# Tuning a nanobody against an acyl carrier protein

The surface this binder covers is a patch of helices and neighbouring loops, largely hydrophobic with some polar and acidic side chains. It belongs to the target, an acyl carrier protein from a candidate division NC10 bacterium. The binder is a 120-residue nanobody, with recognition loops called CDR1, CDR2 and CDR3.

Target sequence: MQAMKEQYSPMADGGTSYETILKDIFARLEPHAKSGRELSESTDLNRDLNLDSLAVMELMFELEDRFNISVPMNLLPEVSTIGDLAKLVQRIEARRR

Starting nanobody: QVQLVESGGGLVQPGGSLRLSCAASGFTISRYVMSWVRQAPGEGFEWVSSIYGRGRIYDGDSAKGRFTTSRDDAKNTLYLQMSNLQPEDTGVYYCATTIIQFGAEPQISWGQGTQVTVSS

Here is the predicted structure of the unmutated complex.
């Protein structure tokens, strides 16, 4: 588990870095953050944010447009944290090349 | 108790038009992804279009240029205006609402469908 996490970060050569994707996601999720709460990669997308289905869908469409990817919606059940989402986006973008 | 009731199907000649309606109850359609899906005889389901948010519309290949999806929030009703219908458009048209979540399986509710038959 930890070894896979470390490997994903350096795999951004020729694609978008994990940190760049993460910062983009932070910016998009700031309006959905609970009052005064700081977002981090460990922030749980369901438990720590109040995202209804519309907000989830709009976020995913924005990320698809931003990174020129298509994200299968059946993968979202496996995505728990902001970090998980950033890794998924990076992995999908890398595979399209 | 989510309910979706489609209507407006029927028999039309090629080149004709139909307007399908989907009356929703038990939820507010503007807060969910609403979709039209169709199934031709003996075939699988084909996504036709979706609408969400403030009226953003995604059209499938079959819908582009001929079908217009819209929503009347005051009536809680989804519409599909179909024009220039052809025999390959024959099938049962379903209204669906999808709840998408991180960390959980999506929930989908379907209507009963309305039959559209395009025949000369």
């Amino acid at each position: 588990m930890q070894a896979m996490k470390e490997q994903y970060s350096p795999m951004a050569d020729g694609g978008t870095s994990y940190e760049t994707i993460l910062k983009d996601i932070f910016a998009r999720l700031e309006p959905h953050a609970k009052s005064g709460r700081e977002l981090s990669e460990s922030t749980d997308l369901n438990r720590d944010l109040n995202l209804d289905s519309l907000a989830v869908m709009e976020l995913m469409f924005e990320l698809e447009d931003r990174f020129n990817i298509s994200v299968p919606m059946n993968l979202l059940p496996e995505v728990s944290t902001i970090g998980d989402l950033a890794k998924l986006v990076q992995r999908i973008e890398a595979r399209r090349r | 108790q989510v309910q979706l009731v489609e209507s407006g199907g029927g028999l039309v000649q090629p080149g004709g038009s139909l307007r399908l309606s989907c009356a929703a109850s038990g939820f507010t359609i503007s807060r969910y992804v609403m979709s039209w899906v169709r199934q031709a005889p003996g075939e699988g389901f084909e996504w036709v279009s979706s609408i969400y948010g403030r009226g953003r519309i995604y059209d499938g290949d079959s819908a582009k240029g001929r079908f217009t999806t819209s929503r009347d929030d005051a009536k809680n009703t989804l519409y599909l205006q179909m024009s220039n219908l052809q025999p390959e458009d024959t099938g049962v048209y379903y209204c669906a609402t999808t709840i998408i979540q991180f960390g959980a399986e999506p929930q989908i509710s379907w209507g009963q469908g309305t039959q559209v038959t395009v025949s000369s």

Numbering runs sequentially along each chain and follows no antibody scheme. Every structure and outcome here is computed, and none has been checked by experiment.

All mutations are in the binder. Each mutant is made from, and compared with, the parent sequence, meaning the best design so far. Only a predicted improvement replaces the parent.

## V33I

In CDR1, V33 rests against target M57. Which way does predicted affinity move with V33I?

Prediction: Nowhere; it stays about level.

Isoleucine meets the same methionine, and its extra carbon apparently adds little in this setting. The parent keeps valine.

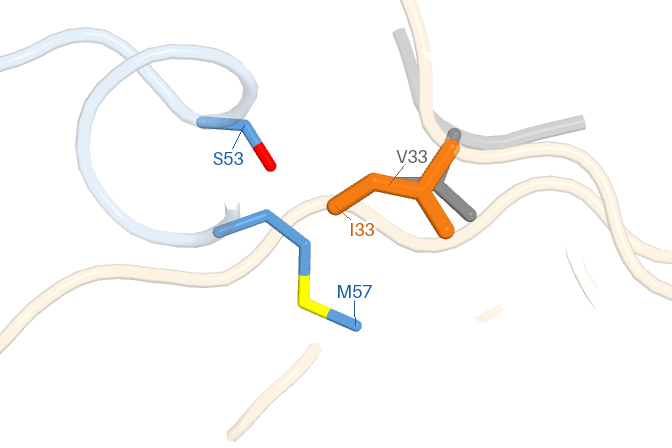
V33I beside target S53 and M57, with the old side chain gray, the new one orange and target residues blue. In every panel, a dashed line is a polar contact in that particular model; a bond that most other predictions lack is treated as absent in the text.

## T98V+I100S+F102Y

In CDR3, T98 grazes target S53, while I100 hydrogen-bonds to S53 through its backbone and lies against target M57 and M73. F102 sits among target L45, L51, V56, L59, M60, L76, V79 and L85, its backbone bonded to N46. Is T98V+I100S+F102Y predicted to enhance affinity, reduce it or leave it unchanged?

Prediction: It reduces affinity greatly.

No reliable pose emerges. Serine removes hydrophobic bulk and tyrosine brings a hydroxyl to an oily pocket. Either could hurt, but the three mutations cannot be separated.

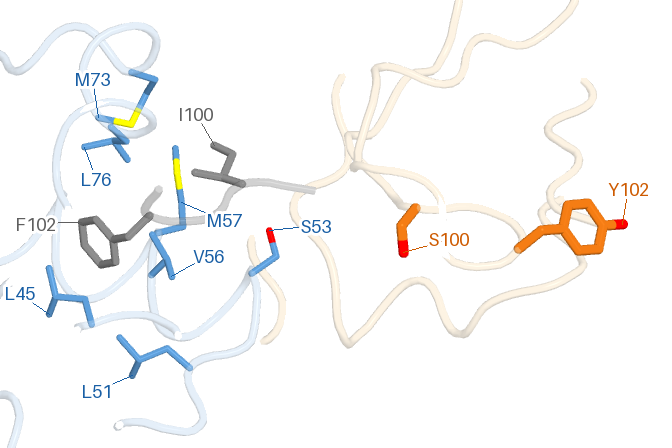
F102Y and I100S laid onto the parent's pose, with target L45, L51, S53, V56, M57, M73 and L76.

## F102H

This mutation changes only the phenylalanine in the target's hydrophobic pocket. Does F102H strengthen predicted binding?

Prediction: No, binding gets much weaker.

The binder's placement becomes uncertain. Histidine is aromatic but smaller and polar, and its ring nitrogens would probably lack partners among these side chains.

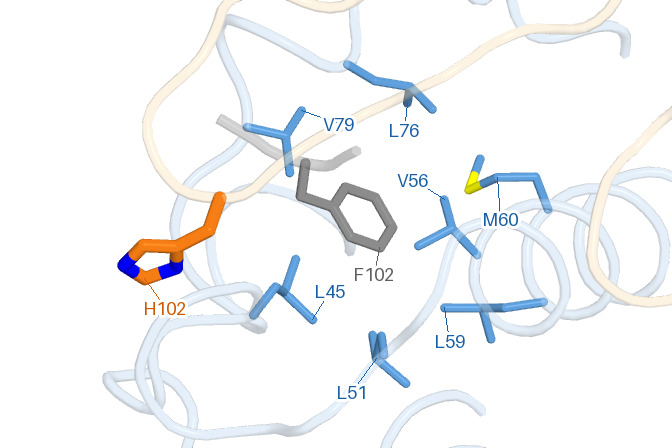
F102H laid onto the parent's pose, with target L45, L51, V56, L59, M60, L76 and V79.

## Y58R+I100L+F102L

Binder Y58, in CDR2, has no lasting target contact. I100 lies on target M57 and M73, and F102 occupies the pocket. Where does Y58R+I100L+F102L take predicted affinity?

Prediction: Downward.

The modelled pose is unreliable. Both leucines preserve hydrophobicity, so shape may matter too, although the new arginine could share the blame.

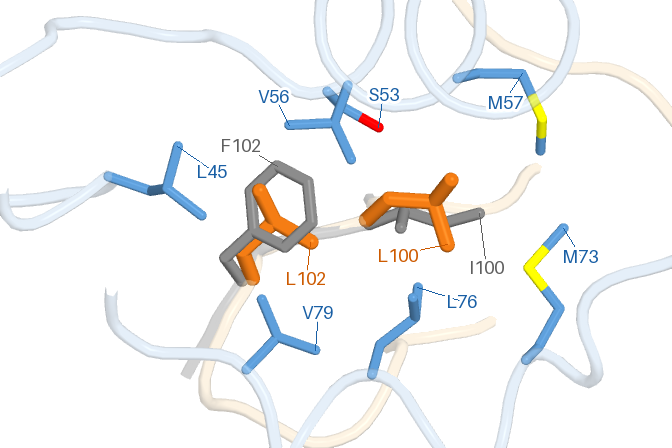
F102L and I100L with target L45, S53, V56, M57, M73, L76 and V79.

## Y32N+Y52F+I99M

Neither Y32 in CDR1 nor Y52 in CDR2 touches the target steadily, and binder I99 only brushes target S53. How would you categorise the predicted effect of Y32N+Y52F+I99M on affinity?

Prediction: Affinity-enhancing.

N32 hydrogen-bonds to target S53, and F52 settles against target M57 and F61. M99 remains marginal, while I100 loses target M73. Pairing an amide with a serine, and a nonpolar ring with a hydrophobic surface, plausibly explains the gain, though neither is isolated. This mutant becomes the parent sequence.

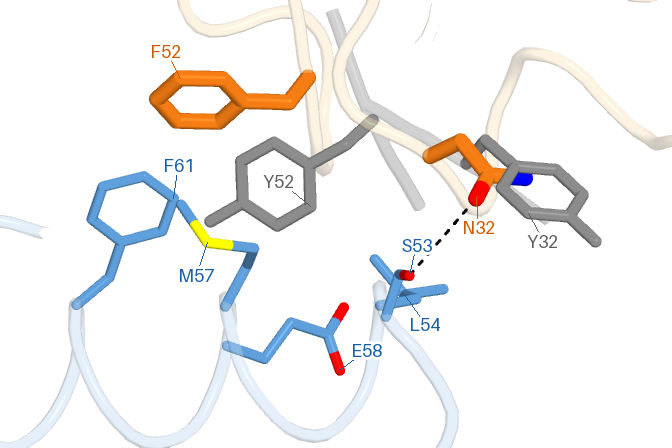
Y52F and Y32N with target S53, L54, M57, E58 and F61.

## S30F+R31N+I100T

In CDR1, S30 skims target L54. R31 forms a salt bridge with target D52, lies against L54 and shares a backbone hydrogen bond with it. I100 now rests on target V56 and M57. Is S30F+R31N+I100T predicted to strengthen binding?

Prediction: No, binding gets weaker.

F30 finds no steady partner, and N31 only grazes L54. T100 adds a hydrogen bond to the backbone of target S53 and trades V56 for L76, while binder Q101 reaches target N46. These gains may be too small to repay the loss of arginine's interactions.

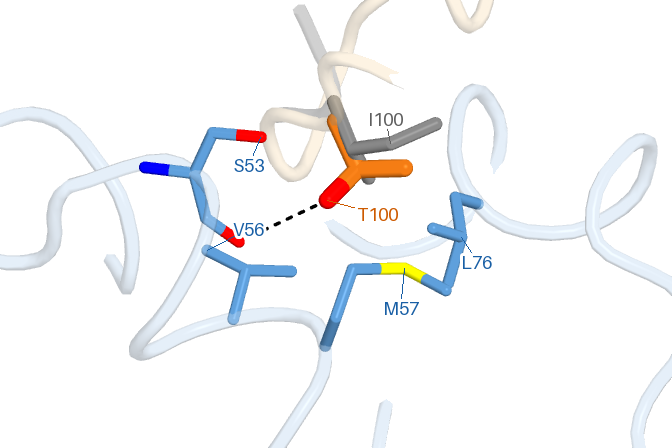
I100T with target S53, V56, M57 and L76.

## R31Y

Here R31, the partner of target D52 and L54, changes alone. In which direction does R31Y move predicted affinity?

Prediction: Downward.

Tyrosine still leans on L54, but the salt bridge and backbone bond disappear, the likely cost of an uncharged ring here. Binder V33 also leaves target M57, and I100 swaps target V56 for L76. A new salt bridge from binder R54 to target D65 does not appear to compensate.

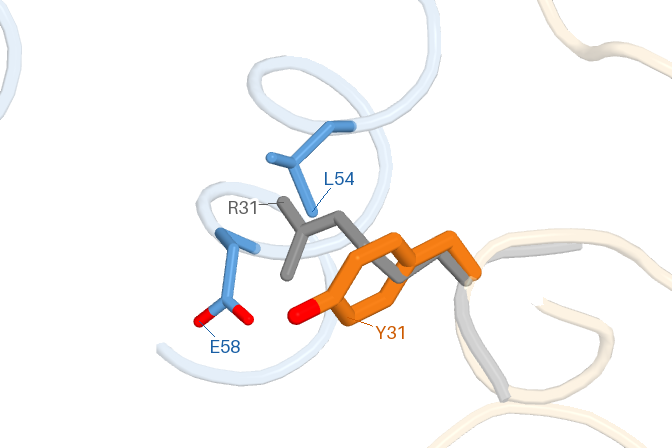
R31Y with target L54 and E58, the old binder laid onto the new pose.

## F102P

F102 has its ring in the pocket and its backbone bonded to target N46. Is F102P predicted to be affinity-enhancing, affinity-reducing or affinity-neutral?

Prediction: Strongly affinity-reducing.

No dependable pose is found. Proline is probably too short for the pocket, and it also restricts the loop's backbone.

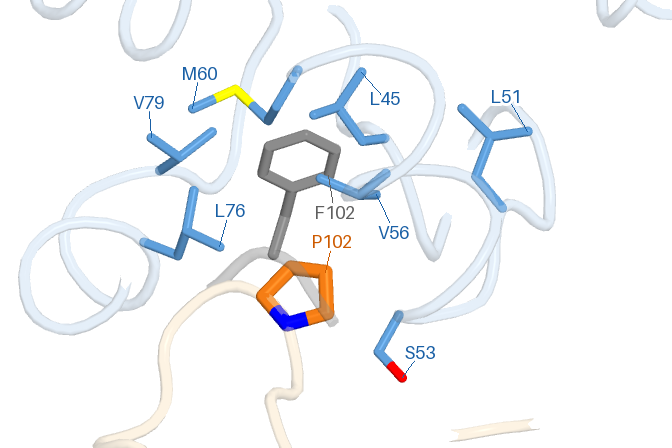
F102P with target L45, L51, S53, V56, M60, L76 and V79.

## M99T

In CDR3, M99 makes only glancing contact with target S53. Does M99T tighten predicted binding?

Prediction: No, binding stays about the same.

Threonine grazes S53 too, and neighbouring I100 loses target V56. Position 99 seems peripheral enough to accept quite different side chains. The parent keeps methionine.

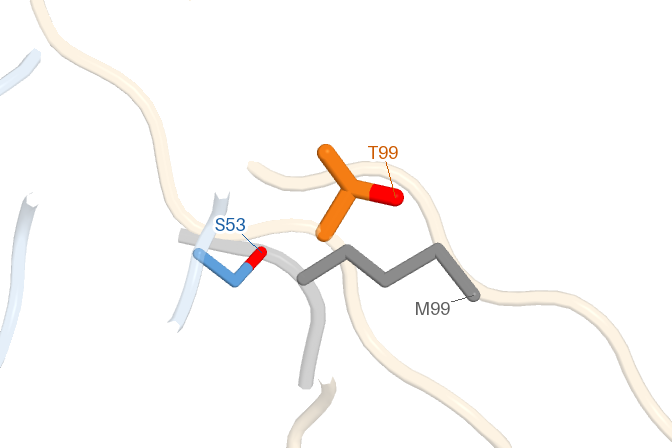
M99T beside target S53.

## F102L

Leucine now replaces the pocket-bound F102 with no accompanying mutation. Which way does predicted affinity go?

Prediction: Sharply downward.

L102 keeps target L45, V56 and L76 and the backbone bond to N46, and binder Q101 gains contact with N46. However, target L51, L59, M60, V79 and L85 are out of reach. Hydrophobicity alone seems insufficient without the ring's length and breadth.

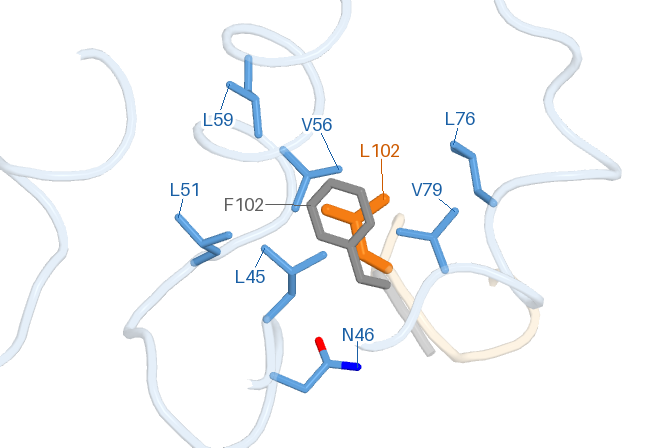
F102L with target L45, N46, L51, V56, L59, L76 and V79.

## V33I

V33 still rests on target M57, but the parent sequence now carries N32, F52 and M99. Which category fits the predicted effect of V33I on affinity here?

Prediction: Affinity-enhancing.

I33 has the same partner, so the contacts do not explain the gain. Perhaps the longer side chain fits better now that binder F52 also meets M57. A mutation that looks neutral in one background can help in another. I33 joins the parent sequence.

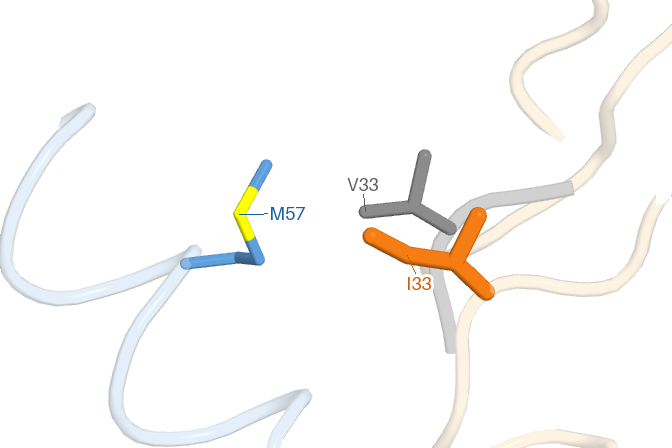
V33I beside target M57.

## I29F

In CDR1, I29 has no consistent contact with the target. Does I29F strengthen predicted binding?

Prediction: No, binding gets weaker.

F29 has none either. Binder R54 gains a salt bridge with target E58 and binder Y58 meets target F61, while I100 stops resting against target S53. The bulkier ring may disturb the loop from within, but the contacts give no clear cause.

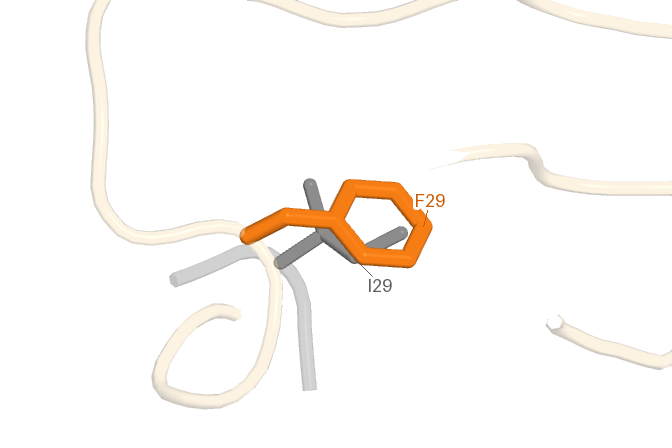
I29F, with no target residue close enough to be drawn.

## S30F+R56D+F102I

Binder S30 brushes target L54, R56 in CDR2 lies against target F61, and F102 fills the pocket. How does predicted affinity move with S30F+R56D+F102I?

Prediction: Downward.

F30 now rests on L54, but D56 has no steady partner and binder F52 loses F61. I102 reaches only target L45, V56 and V79. An underfilled pocket is a likely cause, and aspartate may also be unwelcome near the target's acidic residues.

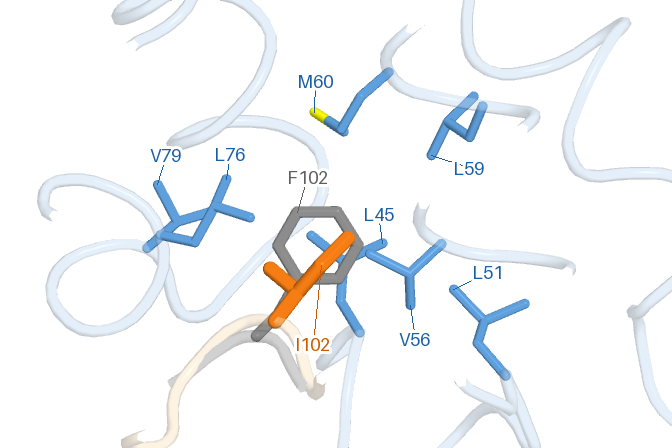
F102I with target L45, L51, V56, L59, M60, L76 and V79.

## S30Q+I33K+F52Q

Binder S30 sits at the edge of target L54. I33 and F52 both cover target M57, and F52 also meets target F61. Would you class S30Q+I33K+F52Q as raising, lowering or preserving predicted affinity?

Prediction: It lowers affinity greatly.

The binder shifts. Q30 has no stable contact, K33 moves to F61, and Q52 lies on F61, hydrogen-bonding to its backbone and to target D65. Binder R54 engages F61 and D65, and binder R56 bonds to the backbone of target E64.

Meanwhile, R31 loses its salt bridge and backbone bond, and N32 loses target S53. Polar side chains probably suit M57 poorly, and new contacts in a displaced pose need not be worth the old ones.

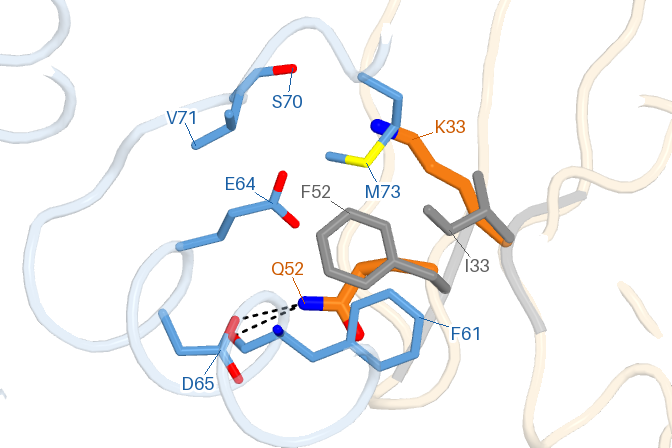
F52Q and I33K with target F61, E64, D65, S70, V71 and M73, the old binder laid onto the new pose.

## F52W+R54K+I108T

Binder F52 covers target M57 and F61, while R54 in CDR2 and I108 in CDR3 make no lasting contact. Is binding predicted to strengthen with F52W+R54K+I108T?

Prediction: Yes, it strengthens.

W52 spans target L54, M57, E58 and F61, although binder F102 loses its backbone bond to target N46. K54 and T108 have no steady partners, so the broader ring is the likeliest contributor, though it is not tested alone. All three mutations enter the parent sequence.

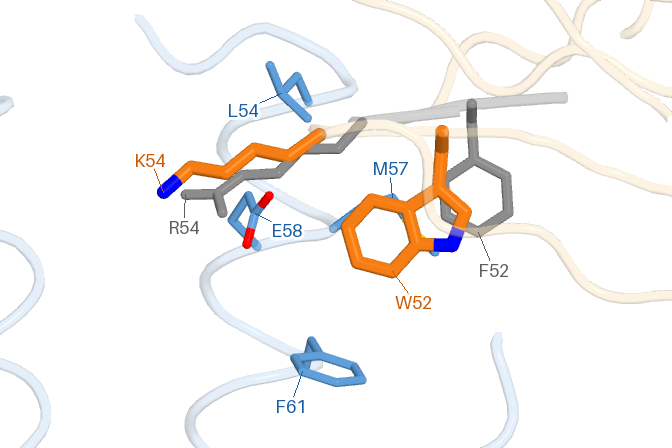
F52W and R54K with target L54, M57, E58 and F61.

## A104M

In CDR3, A104 just brushes target P77. Where does A104M send predicted affinity?

Prediction: Nowhere; it stays roughly put.

Methionine only skims target N46 and P77. Extra hydrophobic length seems to earn little at this rim, and the parent keeps alanine.

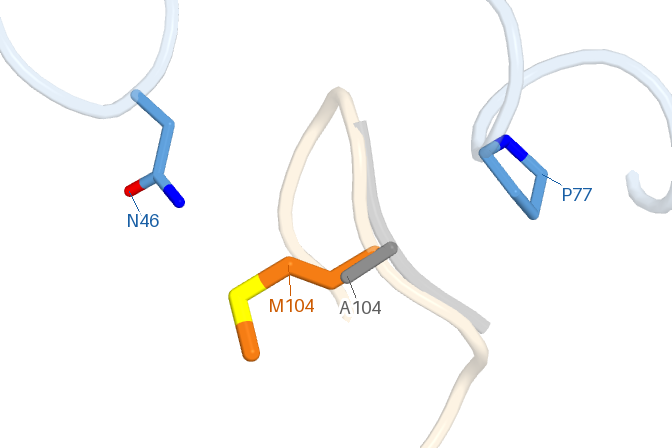
A104M with target N46 and P77.

## R31P

Binder R31 holds target D52 by charge, and L54 by packing and a backbone bond. How would you categorise the predicted effect of R31P on affinity?

Prediction: Strongly affinity-reducing.

Proline retains only the packing against L54, and neighbouring N32 loses its bond to target S53. Like asparagine and tyrosine, proline lacks the charge. Its rigid backbone may also misalign CDR1, which could explain the larger drop.

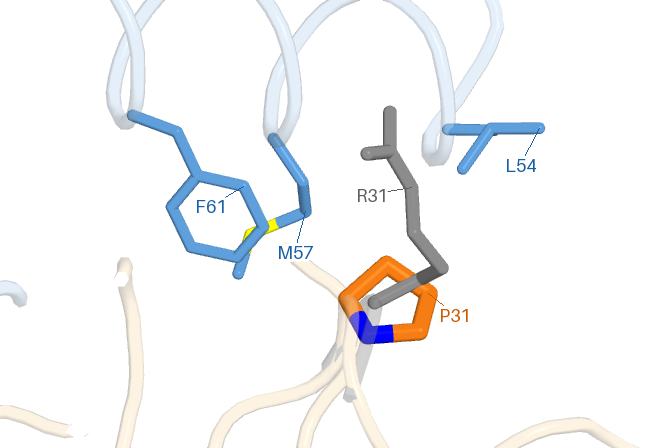
R31P with target L54, M57 and F61, the old binder laid onto the new pose.

## F102V

F102 still fills the pocket, now without its bond to target N46. Does F102V strengthen predicted binding?

Prediction: No, binding gets much weaker.

Valine touches only target L45, V56 and V79, and binder W52 loses target L54. The short side chain presumably leaves much of the pocket empty.

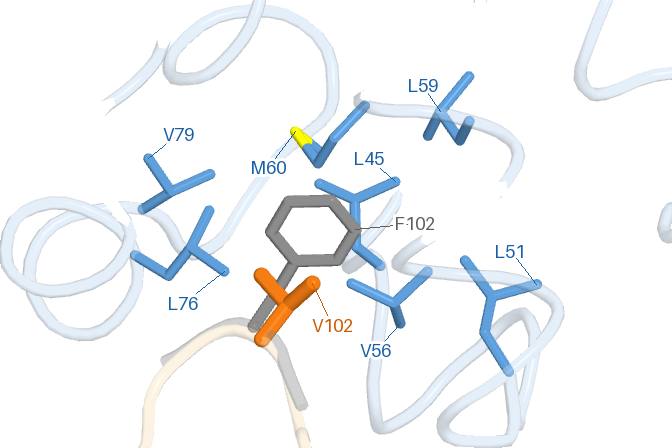
F102V with target L45, L51, V56, L59, M60, L76 and V79.

## F102S

The parent's F102 reaches pocket residues including target L59, M60 and L85. Which direction does predicted affinity take with F102S?

Prediction: Steeply downward.

The model cannot place the binder with confidence. Small, polar serine likely offers neither the volume nor the chemistry this pocket needs.

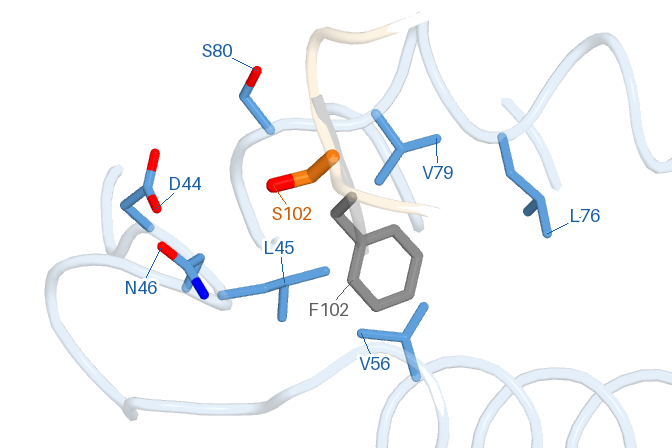
F102S with target D44, L45, N46, V56, L76, V79 and S80.

## What this target wants from a binder

The best design overall carries Y32N+V33I+Y52W+R54K+I99M+I108T relative to the start. It is predicted to bind far better, with a confidently modelled interface.

Final nanobody: QVQLVESGGGLVQPGGSLRLSCAASGFTISRNIMSWVRQAPGEGFEWVSSIWGKGRIYDGDSAKGRFTTSRDDAKNTLYLQMSNLQPEDTGVYYCATTMIQFGAEPQTSWGQGTQVTVSS

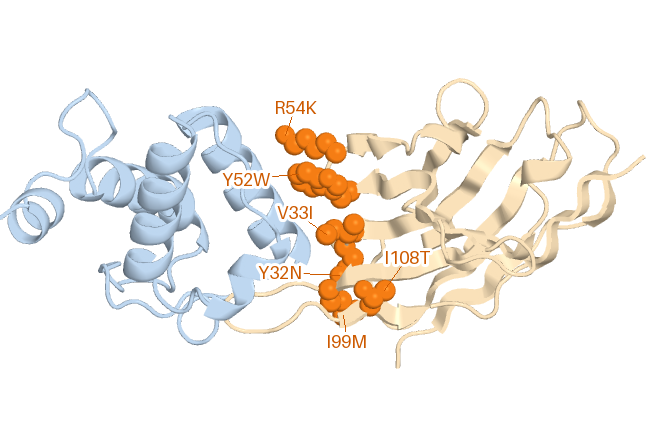
The whole final complex, with the target pale blue, the binder pale orange and side chains that differ from the start as orange spheres.

Above all, the predictions favor phenylalanine at binder position 102, in the pocket of target L45, L51, V56, L59, M60, L76, V79 and L85. Every mutant that replaces it fares worse. Around it, binder I100 covers target S53, V56, M57 and M73, G103 bonds backbone to backbone with target L76 and V79, and E105 rests on target P77.

They also favor hydrophobic cover for target M57, supplied by isoleucine at binder position 33 and a broad aromatic ring at 52. At the polar edge, binder R31 pairs with target D52, N32 hydrogen-bonds to target S53, and R56 forms a salt bridge with target E58 while lying against F61. The support for N32, W52, R56 and I100 comes from combined mutations, so their individual shares are uncertain.

Binder positions 99 and 104 look tolerant of the changes tried. The predictions argue against smaller or more polar side chains at 102, losing the arginine at 31, a bulky ring at 29, and making 33 and 52 polar together.